Side-chain replacements in an antibody Fv against a Treponema thioredoxin family protein

An arginine lying between two closely spaced cysteines was the most distinctive residue of this site on the target, a thioredoxin family protein from Treponema. All structures and binding effects described here came from computation, and none was measured.

Target sequence: MEIKSIKILGRDGCRNCSTMFQNTMDILAEKNIACDCQHVTDLQQIMAYGVMSLPGLVINDKVVSYGKILSKADIEKFIEVN

Starting Fv: VH: QVQLQESGPGLVKPSQTLSLTCSFSGFSLSSDDVGVGWIRQPSGKGLEWLAHIFWNDKKIYNPSLKSRLTISKDTSKNQVSLKITSVTAADTAVYFCARDKGLISAADSWGQGTLVTVSS VL: DIQMTQSTSSLSASVGDRVTITCRASQSIGDNLNWYQQKPGKAVKLLIYWEDKLQSGVPSRFSGSGSGTDYTLTISSLQQEDFATYFCQQSLSPPWTFGQGTKLEIK

Modelled complex:
């Protein structure tokens, strides 16, 4: 399935969320994937995904991880299998 | 001014259901993007998180206690309630309610606590 | 579950001292670490959230720092009203867990 969107769910000012976002952007560039990538900080939007804790990783509107600090390698694996 | 106050029965017999109410003012669980949670402290011991409920009625429970816990809200009364079934002496504690910023990132306002003793 | 350990349960100090209280997480929690102050008969007070952010109304003598799994609450010049019990808490993933507490007593 083609990846069209990725969202990092996390509060404003979250250093780990910013790192995850940058790592995601780097992976997309390395793999030459054209994809919308966002860091979502609005609590109502975050809660609409049904996650119980942060940070969250959303690929094509499906939550693939939450409540874990993901490494670049972790994110790359999620991108490769989705 | 944000304020929370717990109320409870004081004394509960083993095997009964413990019912607690958190009454709050200075914020709304229907119009603010916040949550209210319950934390307890046995005498001379640490703090244990029990449950949270959010403005959108999402609920989270401590997995070790989940089968015994029910959290609910009454937004028209600015109240959150917690029930704990089948209590034992291990449930004797001071029970606090607290408001949380966002998704349980920090409990920034707490009540003063209410002591509940489980004794036959 | 993520365990939070405060290896020092009690600490004696004098007014004016620089006091350091430590907390260790059983796994990396990033900046998802809060500090609370508890005095008998009073509501628990949030001091520091997200590792190093000072809560509104908290005196600037309180500060937080840390990295990875090791976190520190520092009181730069201890005041009489600072004698209390201090708890750390991780906010990364449920169940949200607290350290056992460090009681700060008058020397």
């Amino acid at each position: 399935m083609e990846i069209k969107s990725i969202k990092i769910l996390g509060r404003d000012g979250c250093r780990n969320c910013s790192t995850m976002f940058q790592n995601t952007m780097d992976i997309l560039a390395e793999k030459n994937i054209a994809c919308d990538c966002q860091h979502v900080t609005d609590l109502q939007q975050i809660m609409a995904y049904g996650v119980m804790s942060l940070p969250g990783l959303v690929i094509n509107d499906k939550v693939v991880s939450y409540g874990k600090i993901l490494s670049k390698a972790d994110i790359e694996k999620f991108i490769e299998v989705n | 001014q944000v304020q929370l106050q717990e109320s409870g029965p004081g004394l509960v017999k083993p095997s009964q259901t413990l019912s607690l109410t958190c009454s709050f003012s200075g914020f709304s669980l229907s119009s603010d993007d916040v949550g209210v949670g319950w934390i307890r402290q046995p005498s001379g011991k640490g703090l244990e998180w029990l449950a949270h409920i959010f403005w959108n009625d999402k609920k989270i429970y401590n997995p070790s206690l989940k089968s015994r816990l029910t959290i609910s809200k009454d937004t028209s009364k600015n109240q959150v309630s917690l029930k704990i079934t089948s209590v034992t002496a291990a449930d004797t504690a001071v029970y606090f309610c607290a408001r949380d910023k966002g998704l349980i990132s920090a409990a920034d306002s707490w009540g003063q606590g209410t002591l509940v003793t489980v004794s036959s | 579950d993520i365990q939070m350990t405060q290896s020092t349960s009690s600490l004696s100090a004098s007014v004016g001292d620089r006091v350091t209280i430590t907390c260790r997480a059983s796994q990396s929690i990033g900046d998802n670490l809060n500090w609370y102050q508890q005095k008998p008969g009073k509501a628990v007070k949030l001091l520091i959230y997200w590792e190093d952010k000072l809560q509104s109304g908290v005196p600037s003598r309180f500060s937080g720092s840390g990295s990875g799994t090791d976190y520190t609450l520092t009181i730069s010049s201890l005041q009489q009203e600072d004698f209390a019990t201090y708890f750390c808490q991780q906010s990364l993933s449920p169940p949200w867990t607290f350290g056992q507490g460090t009681k700060l007593e008058i020397k």

HC and LC mark the binder's heavy and light chains, each numbered sequentially rather than by an antibody scheme. At the start, LC Glu51 and Asp52 formed salt bridges with that arginine, target Arg15, while LC Asp31, Asn32 and Trp50 gathered around target Arg11. The HC loops covered a hydrophobic patch made of target Leu43, Met47, Met52 and Leu54. Each mutant was built on and compared with the incumbent, meaning the best design up to that point.

1. The LC D31E mutant was predicted to lose affinity. In CDR-L1, LC Asp31 had formed a salt bridge with target Arg11, but with glutamate the Fv could not be placed reliably on the target. The charge was unchanged, so the longer, more flexible side chain was probably a poorer fit. The starting design remained the incumbent.

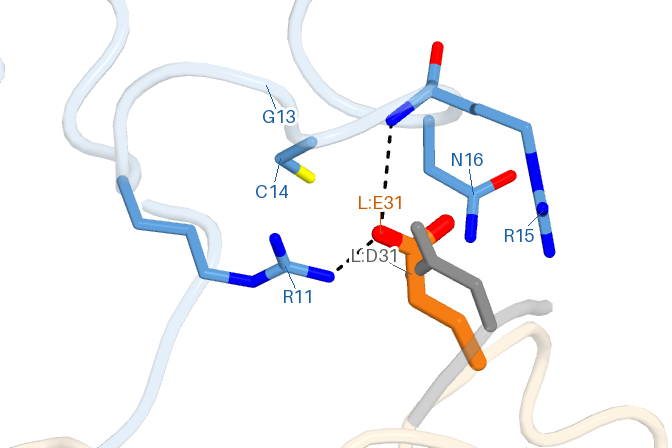
LC D31E near target Arg11, Cys14 and Arg15, with the old side chain in gray, the new one in orange and target residues in blue. Dashes in these pictures mark polar contacts in a single prediction; a bond that most other predictions lack is treated as absent in the text.

2. The bottom line on HC D33E, HC D100T and LC N32D together was essentially unchanged predicted binding. In CDR-H1, HC Glu33 kept the aspartate's hydrogen bond to target Gln44 and its packing against Leu43, but no longer packed against Gln44. HC position 100 in CDR-H3 had no consistent contact either way. LC Asp32 turned a hydrogen bond with target Arg11 into a salt bridge, while HC Phe54 lost contact with target Met47. Gains and losses may have cancelled, and none of the replacements was kept.

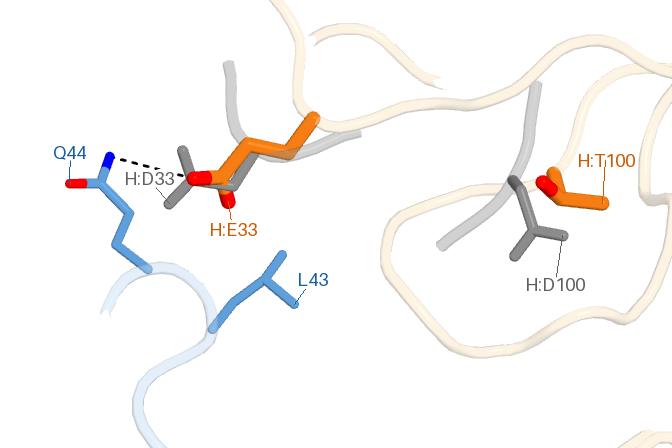
HC D33E and D100T, shown with target Leu43 and Gln44.

3. With HC G102I, the binder was expected to bind worse. HC Gly102 in CDR-H3 had only grazed target Leu43, and the mutant had no dependable binding mode. Isoleucine beside a leucine sounds attractive, but glycine fits tight spaces and allows backbone angles that branched residues resist. Either property could have mattered, and glycine stayed.

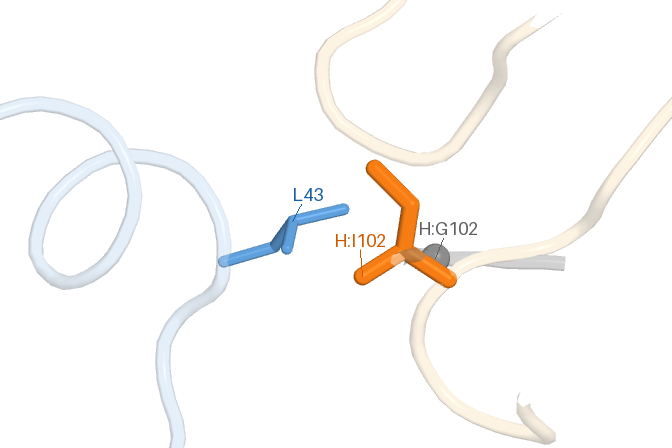
HC G102I beside target Leu43, with the mutant laid onto the incumbent's pose.

4. The LC W50A mutant lost predicted affinity. LC Trp50 in CDR-L2 had lain against target Arg11, and with alanine the modelled complex became uncertain. An indole ring offers arginine a broad surface and possible cation–π attraction, which a methyl group presumably could not replace. Tryptophan was retained.

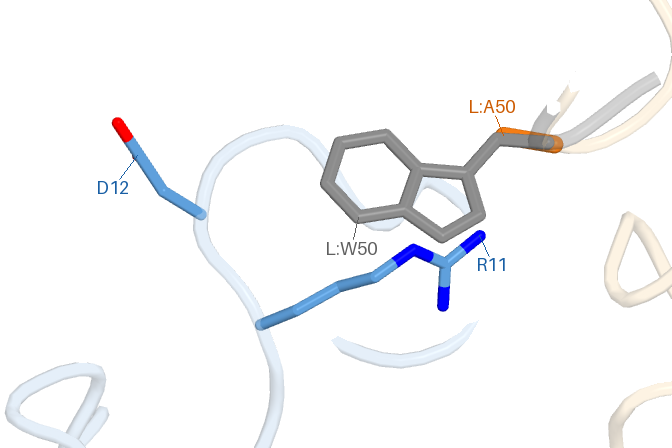
LC W50A, shown with target Arg11 and Asp12.

5. For HC G102E, the verdict was poorer predicted binding. The glycine's slight contact with target Leu43 again gave way to an unreliable pose. Since a hydrophobic and a charged replacement both did worse, limited room or loop shape seemed a likelier cause than polarity. The incumbent stood.

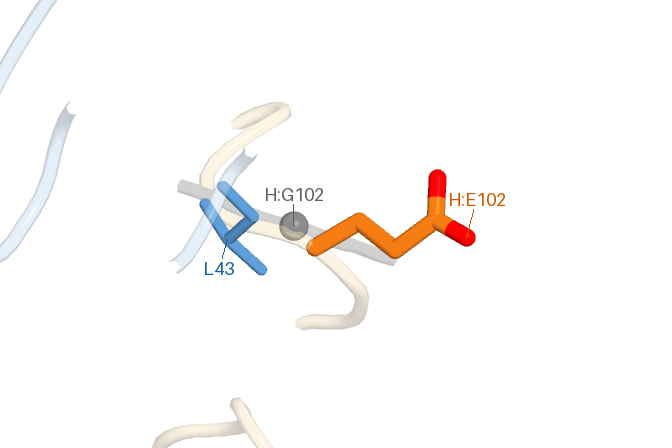
HC G102E, shown with target Leu43.

6. With HC D32E, I104Y and S105Y, the binder was expected to bind far better. None of the original residues had made steady contact, and HC Glu32 in CDR-H1 still made none. In CDR-H3, however, HC Tyr104 packed against target Arg11 and Leu43, and HC Tyr105 hydrogen-bonded to the backbone of target Met52. Elsewhere, LC Asp31 gained a hydrogen bond to the target Arg15 backbone and LC Trp96 met target Ser53, while HC Trp55 left target Leu43. Tyrosine's reach and polar tip plausibly helped close a gap, although this mutant alone could not divide the credit. It became the incumbent, carrying all three replacements forward.

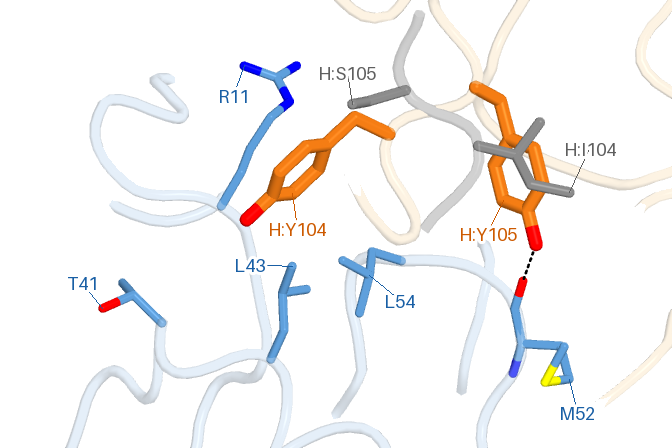
HC I104Y and S105Y among target Arg11, Thr41, Leu43, Met52 and Leu54.

7. The mutant combining HC D33P, K58R and Y105T was computed to lose affinity. HC Pro33 gave up the hydrogen bond to target Gln44 and merely brushed Met47. In CDR-H2, HC Lys58 had rested on target Met52, whereas arginine lay against target Gly50 and bonded to its backbone. HC Thr105 lost the bond to target Met52, HC Phe54 left that same methionine, and HC Tyr104 lost its packing. A new backbone hydrogen bond from LC Leu92 to target Ser53 evidently did not compensate. No single replacement could be blamed, and all were dropped.

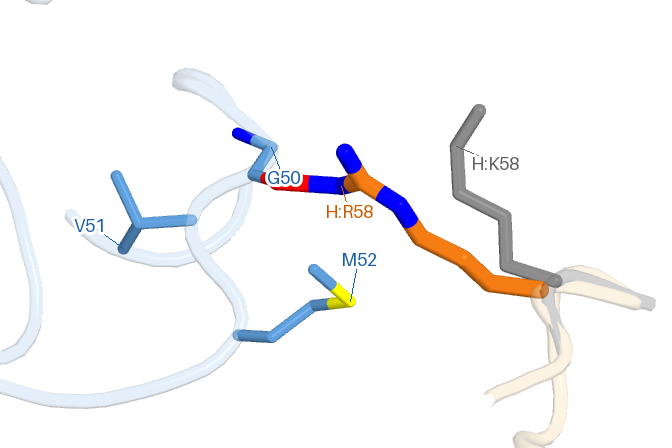
HC K58R near target Gly50, Val51 and Met52, with the incumbent laid onto the mutant's pose.

8. The bottom line on HC Y104I was that predicted binding hardly moved. The restored isoleucine only skimmed target Arg11, where tyrosine had packed against both Arg11 and Leu43. LC Asp31 and Asn32 lost their polar links to target Arg11, and LC Trp96 left target Ser53. In exchange, the HC Gly102 backbone bonded to target Arg11, HC Trp55 regained target Leu43, and LC Asp31 packed against target Arg15. HC Tyr104 therefore looked dispensable for the earlier gain, though it stayed in the incumbent.

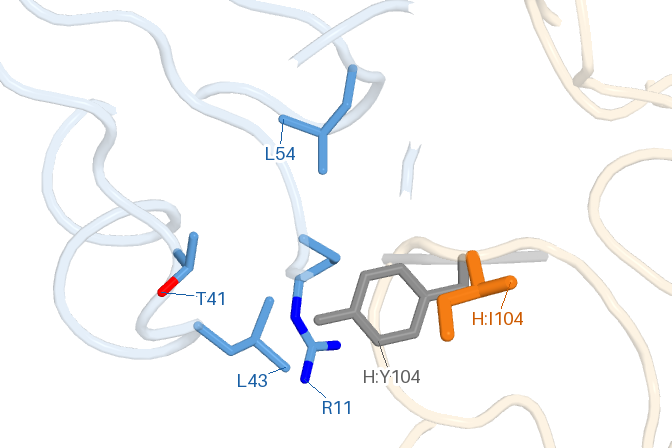
HC Y104I, shown with target Arg11, Thr41, Leu43 and Leu54.

9. With HC Y105V, the binder was predicted to bind worse. Valine, short and lacking a hydroxyl, lost the hydrogen bond to the target Met52 backbone and scarcely reached target Arg11. HC Tyr104 also lost its packing, and HC Asp33 its bond to target Gln44. New packing by LC Asp31 against target Arg15 and LC Trp50 against target Gly13 and Cys14 did not make up the difference. This single replacement showed that HC Tyr105 mattered in the model, perhaps by steadying its neighbours as well as through its own bond, and tyrosine was kept.

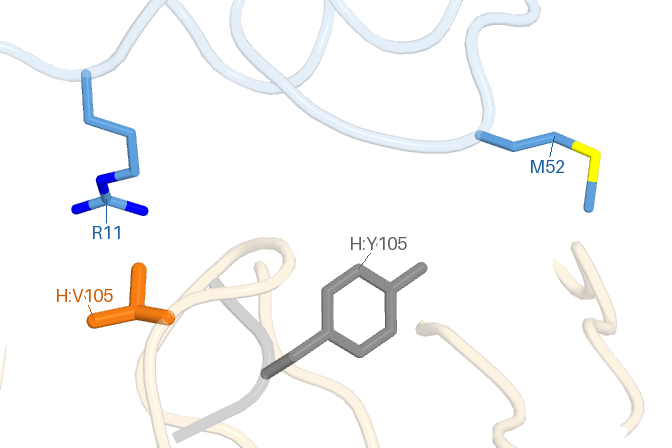
HC Y105V, shown with target Arg11 and Met52.

10. The mutant with HC F54V, HC L103W and LC E51A lost a great deal of predicted affinity. HC Phe54 in CDR-H2 and HC Leu103 in CDR-H3 had both covered target Met47 and Met52, the leucine also reaching Leu54, while LC Glu51 had paired with target Arg15. No trustworthy pose emerged. Lost packing, crowding by tryptophan and the missing charge were all possible causes, and the set was discarded.

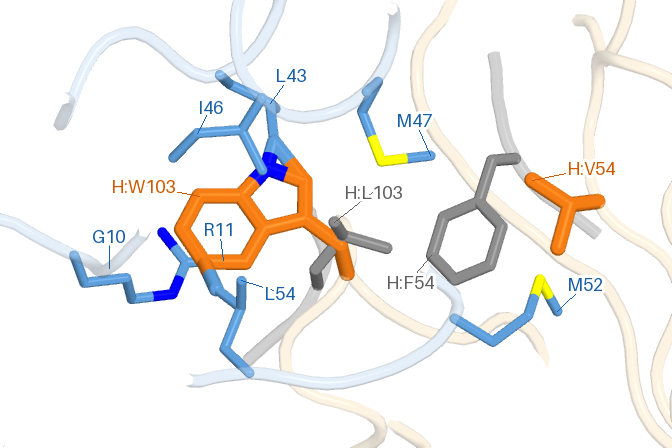
HC L103W and F54V near target Arg11, Leu43, Ile46, Met47, Met52 and Leu54.

11. For LC E51Y, the upshot was much poorer predicted binding. The CDR-L2 glutamate had formed a salt bridge with target Arg15, and with tyrosine the binding geometry was left in doubt. The negative charge was probably important, especially with LC Lys53 also near that arginine, although the ring's bulk may have contributed. Glutamate stayed.

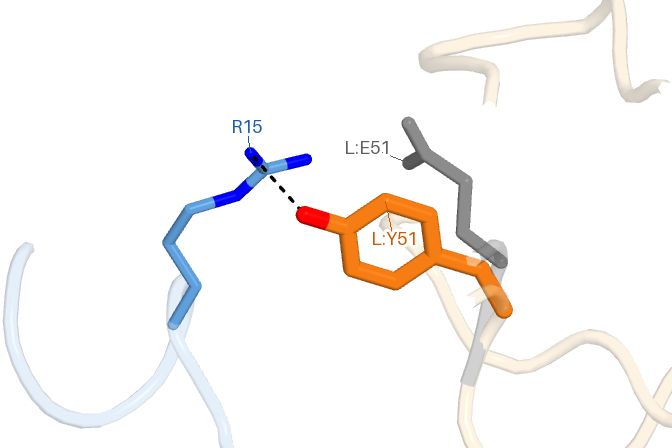
LC E51Y, shown with target Arg15.

12. With HC Y104F, HC Y105S and LC N32D, the binder was expected to bind worse. HC Phe104 lay against target Met52 and Ser53 instead of Arg11 and Leu43, and HC Ser105 had no lasting contact to replace the bond to target Met52. HC Leu103 also left that methionine, and LC Trp96 left target Ser53. LC Asp32 again exchanged a hydrogen bond for a salt bridge with target Arg11, and LC Asp31 gained packing against target Arg15. The result fitted a preference for HC Tyr105 without isolating it, and nothing was carried forward.

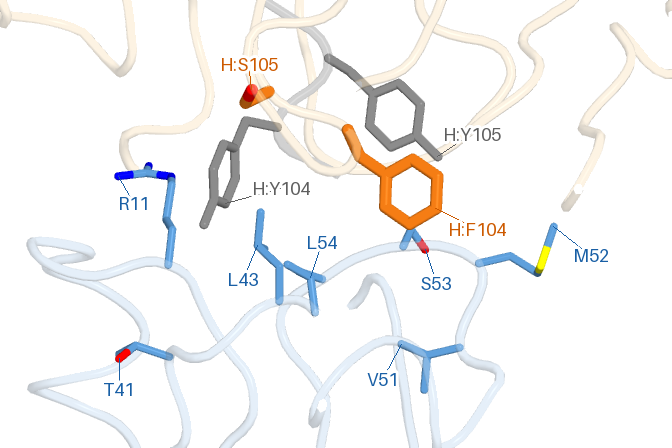
HC Y104F and Y105S near target Arg11, Leu43, Met52 and Ser53.

13. The mutant carrying HC Y105W, LC S28Y and LC D31K suffered a large loss of predicted affinity. In the incumbent, HC Tyr105 bonded to the target Met52 backbone, LC Ser28 in CDR-L1 just reached target Ile69, and LC Asp31 formed salt bridges with target Arg11 and Arg15. The mutant could not be positioned with confidence. Repulsion between lysine and those arginines was a natural suspect, but either new aromatic residue might also have interfered. The incumbent was unchanged.

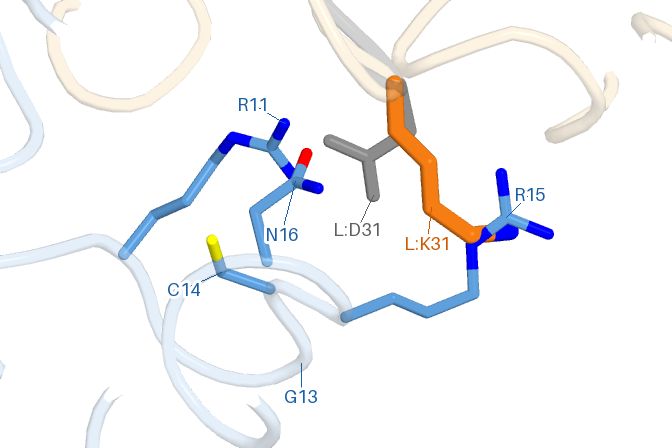
LC D31K near target Arg11, Cys14 and Arg15, with the mutant laid onto the incumbent's pose.

14. The bottom line on LC W96Y was improved predicted binding. In CDR-L3, tryptophan had simply packed against target Ser53, whereas tyrosine hydrogen-bonded to it. A slimmer ring ending in a hydroxyl probably suited this small polar residue better. HC Trp55, LC Asp31 and LC Trp50 gained packing against target Leu43, Arg15 and Asp12, respectively, although HC Tyr104 left target Leu43 and LC Asp31 lost its salt bridge with target Arg11. This mutant became the incumbent.

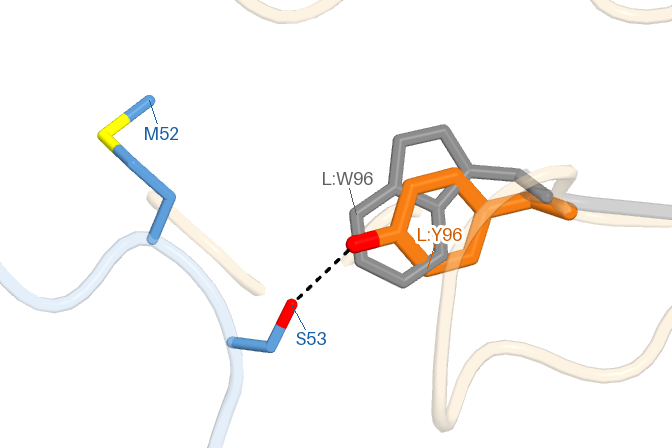
LC W96Y, shown with target Met52 and Ser53.

15. With HC K58L, the binder was predicted to bind far worse. Lysine had spanned target Met47 and Met52, but leucine reached only Met52, and HC Asp33 stopped packing against target Gln44. Lysine's long, flexible stem may have followed the methionines better than a shorter, branched chain. These modest changes did not fully explain so large a drop. Lysine was retained.

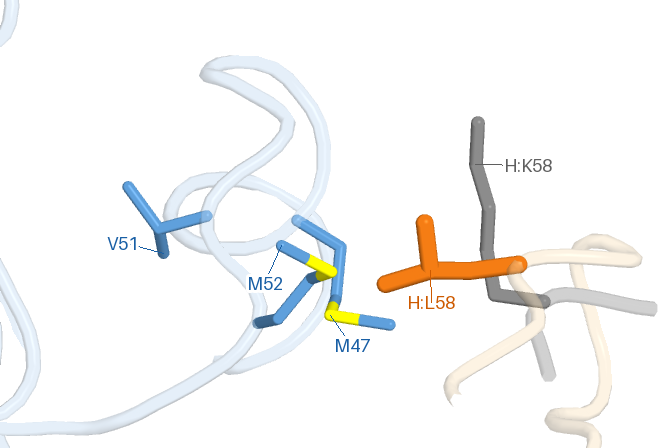
HC K58L, shown with target Met47, Val51 and Met52.

The best design overall was mutant 14, carrying HC D32E, I104Y and S105Y plus LC W96Y. Its predicted binding was far better than that of the start, with moderate confidence in the modelled interface.

Final Fv: VH: QVQLQESGPGLVKPSQTLSLTCSFSGFSLSSEDVGVGWIRQPSGKGLEWLAHIFWNDKKIYNPSLKSRLTISKDTSKNQVSLKITSVTAADTAVYFCARDKGLYYAADSWGQGTLVTVSS VL: DIQMTQSTSSLSASVGDRVTITCRASQSIGDNLNWYQQKPGKAVKLLIYWEDKLQSGVPSRFSGSGSGTDYTLTISSLQQEDFATYFCQQSLSPPYTFGQGTKLEIK

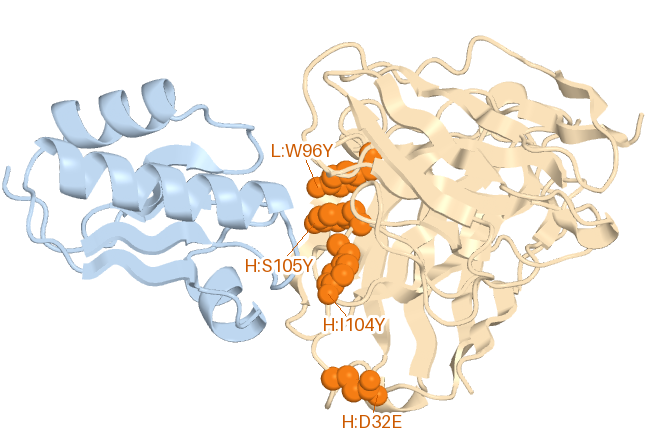
The whole final complex, with the target in pale blue, the binder in pale orange and the side chains that differ from the start as orange spheres.

For this target, the predictions favored acidic residues beside target Arg15, notably LC Glu51 and the short LC Asp31, with LC Asp52 also in contact but untested. They favored a broad aromatic, LC Trp50, against target Arg11. HC Phe54, Trp55, Ile60 and Leu103 covered the hydrophobic patch, though none was tested alone, and the long HC Lys58 was much preferred to leucine there. Tyrosines at HC 105 and LC 96 supplied hydrogen bonds to the target Met52 backbone and Ser53, while HC 104 accepted either tyrosine or isoleucine. The predictions argued against replacing HC Gly102 with a large residue, shortening HC Tyr105, stripping the ring from LC Trp50, or giving up negative charge near the target's arginines.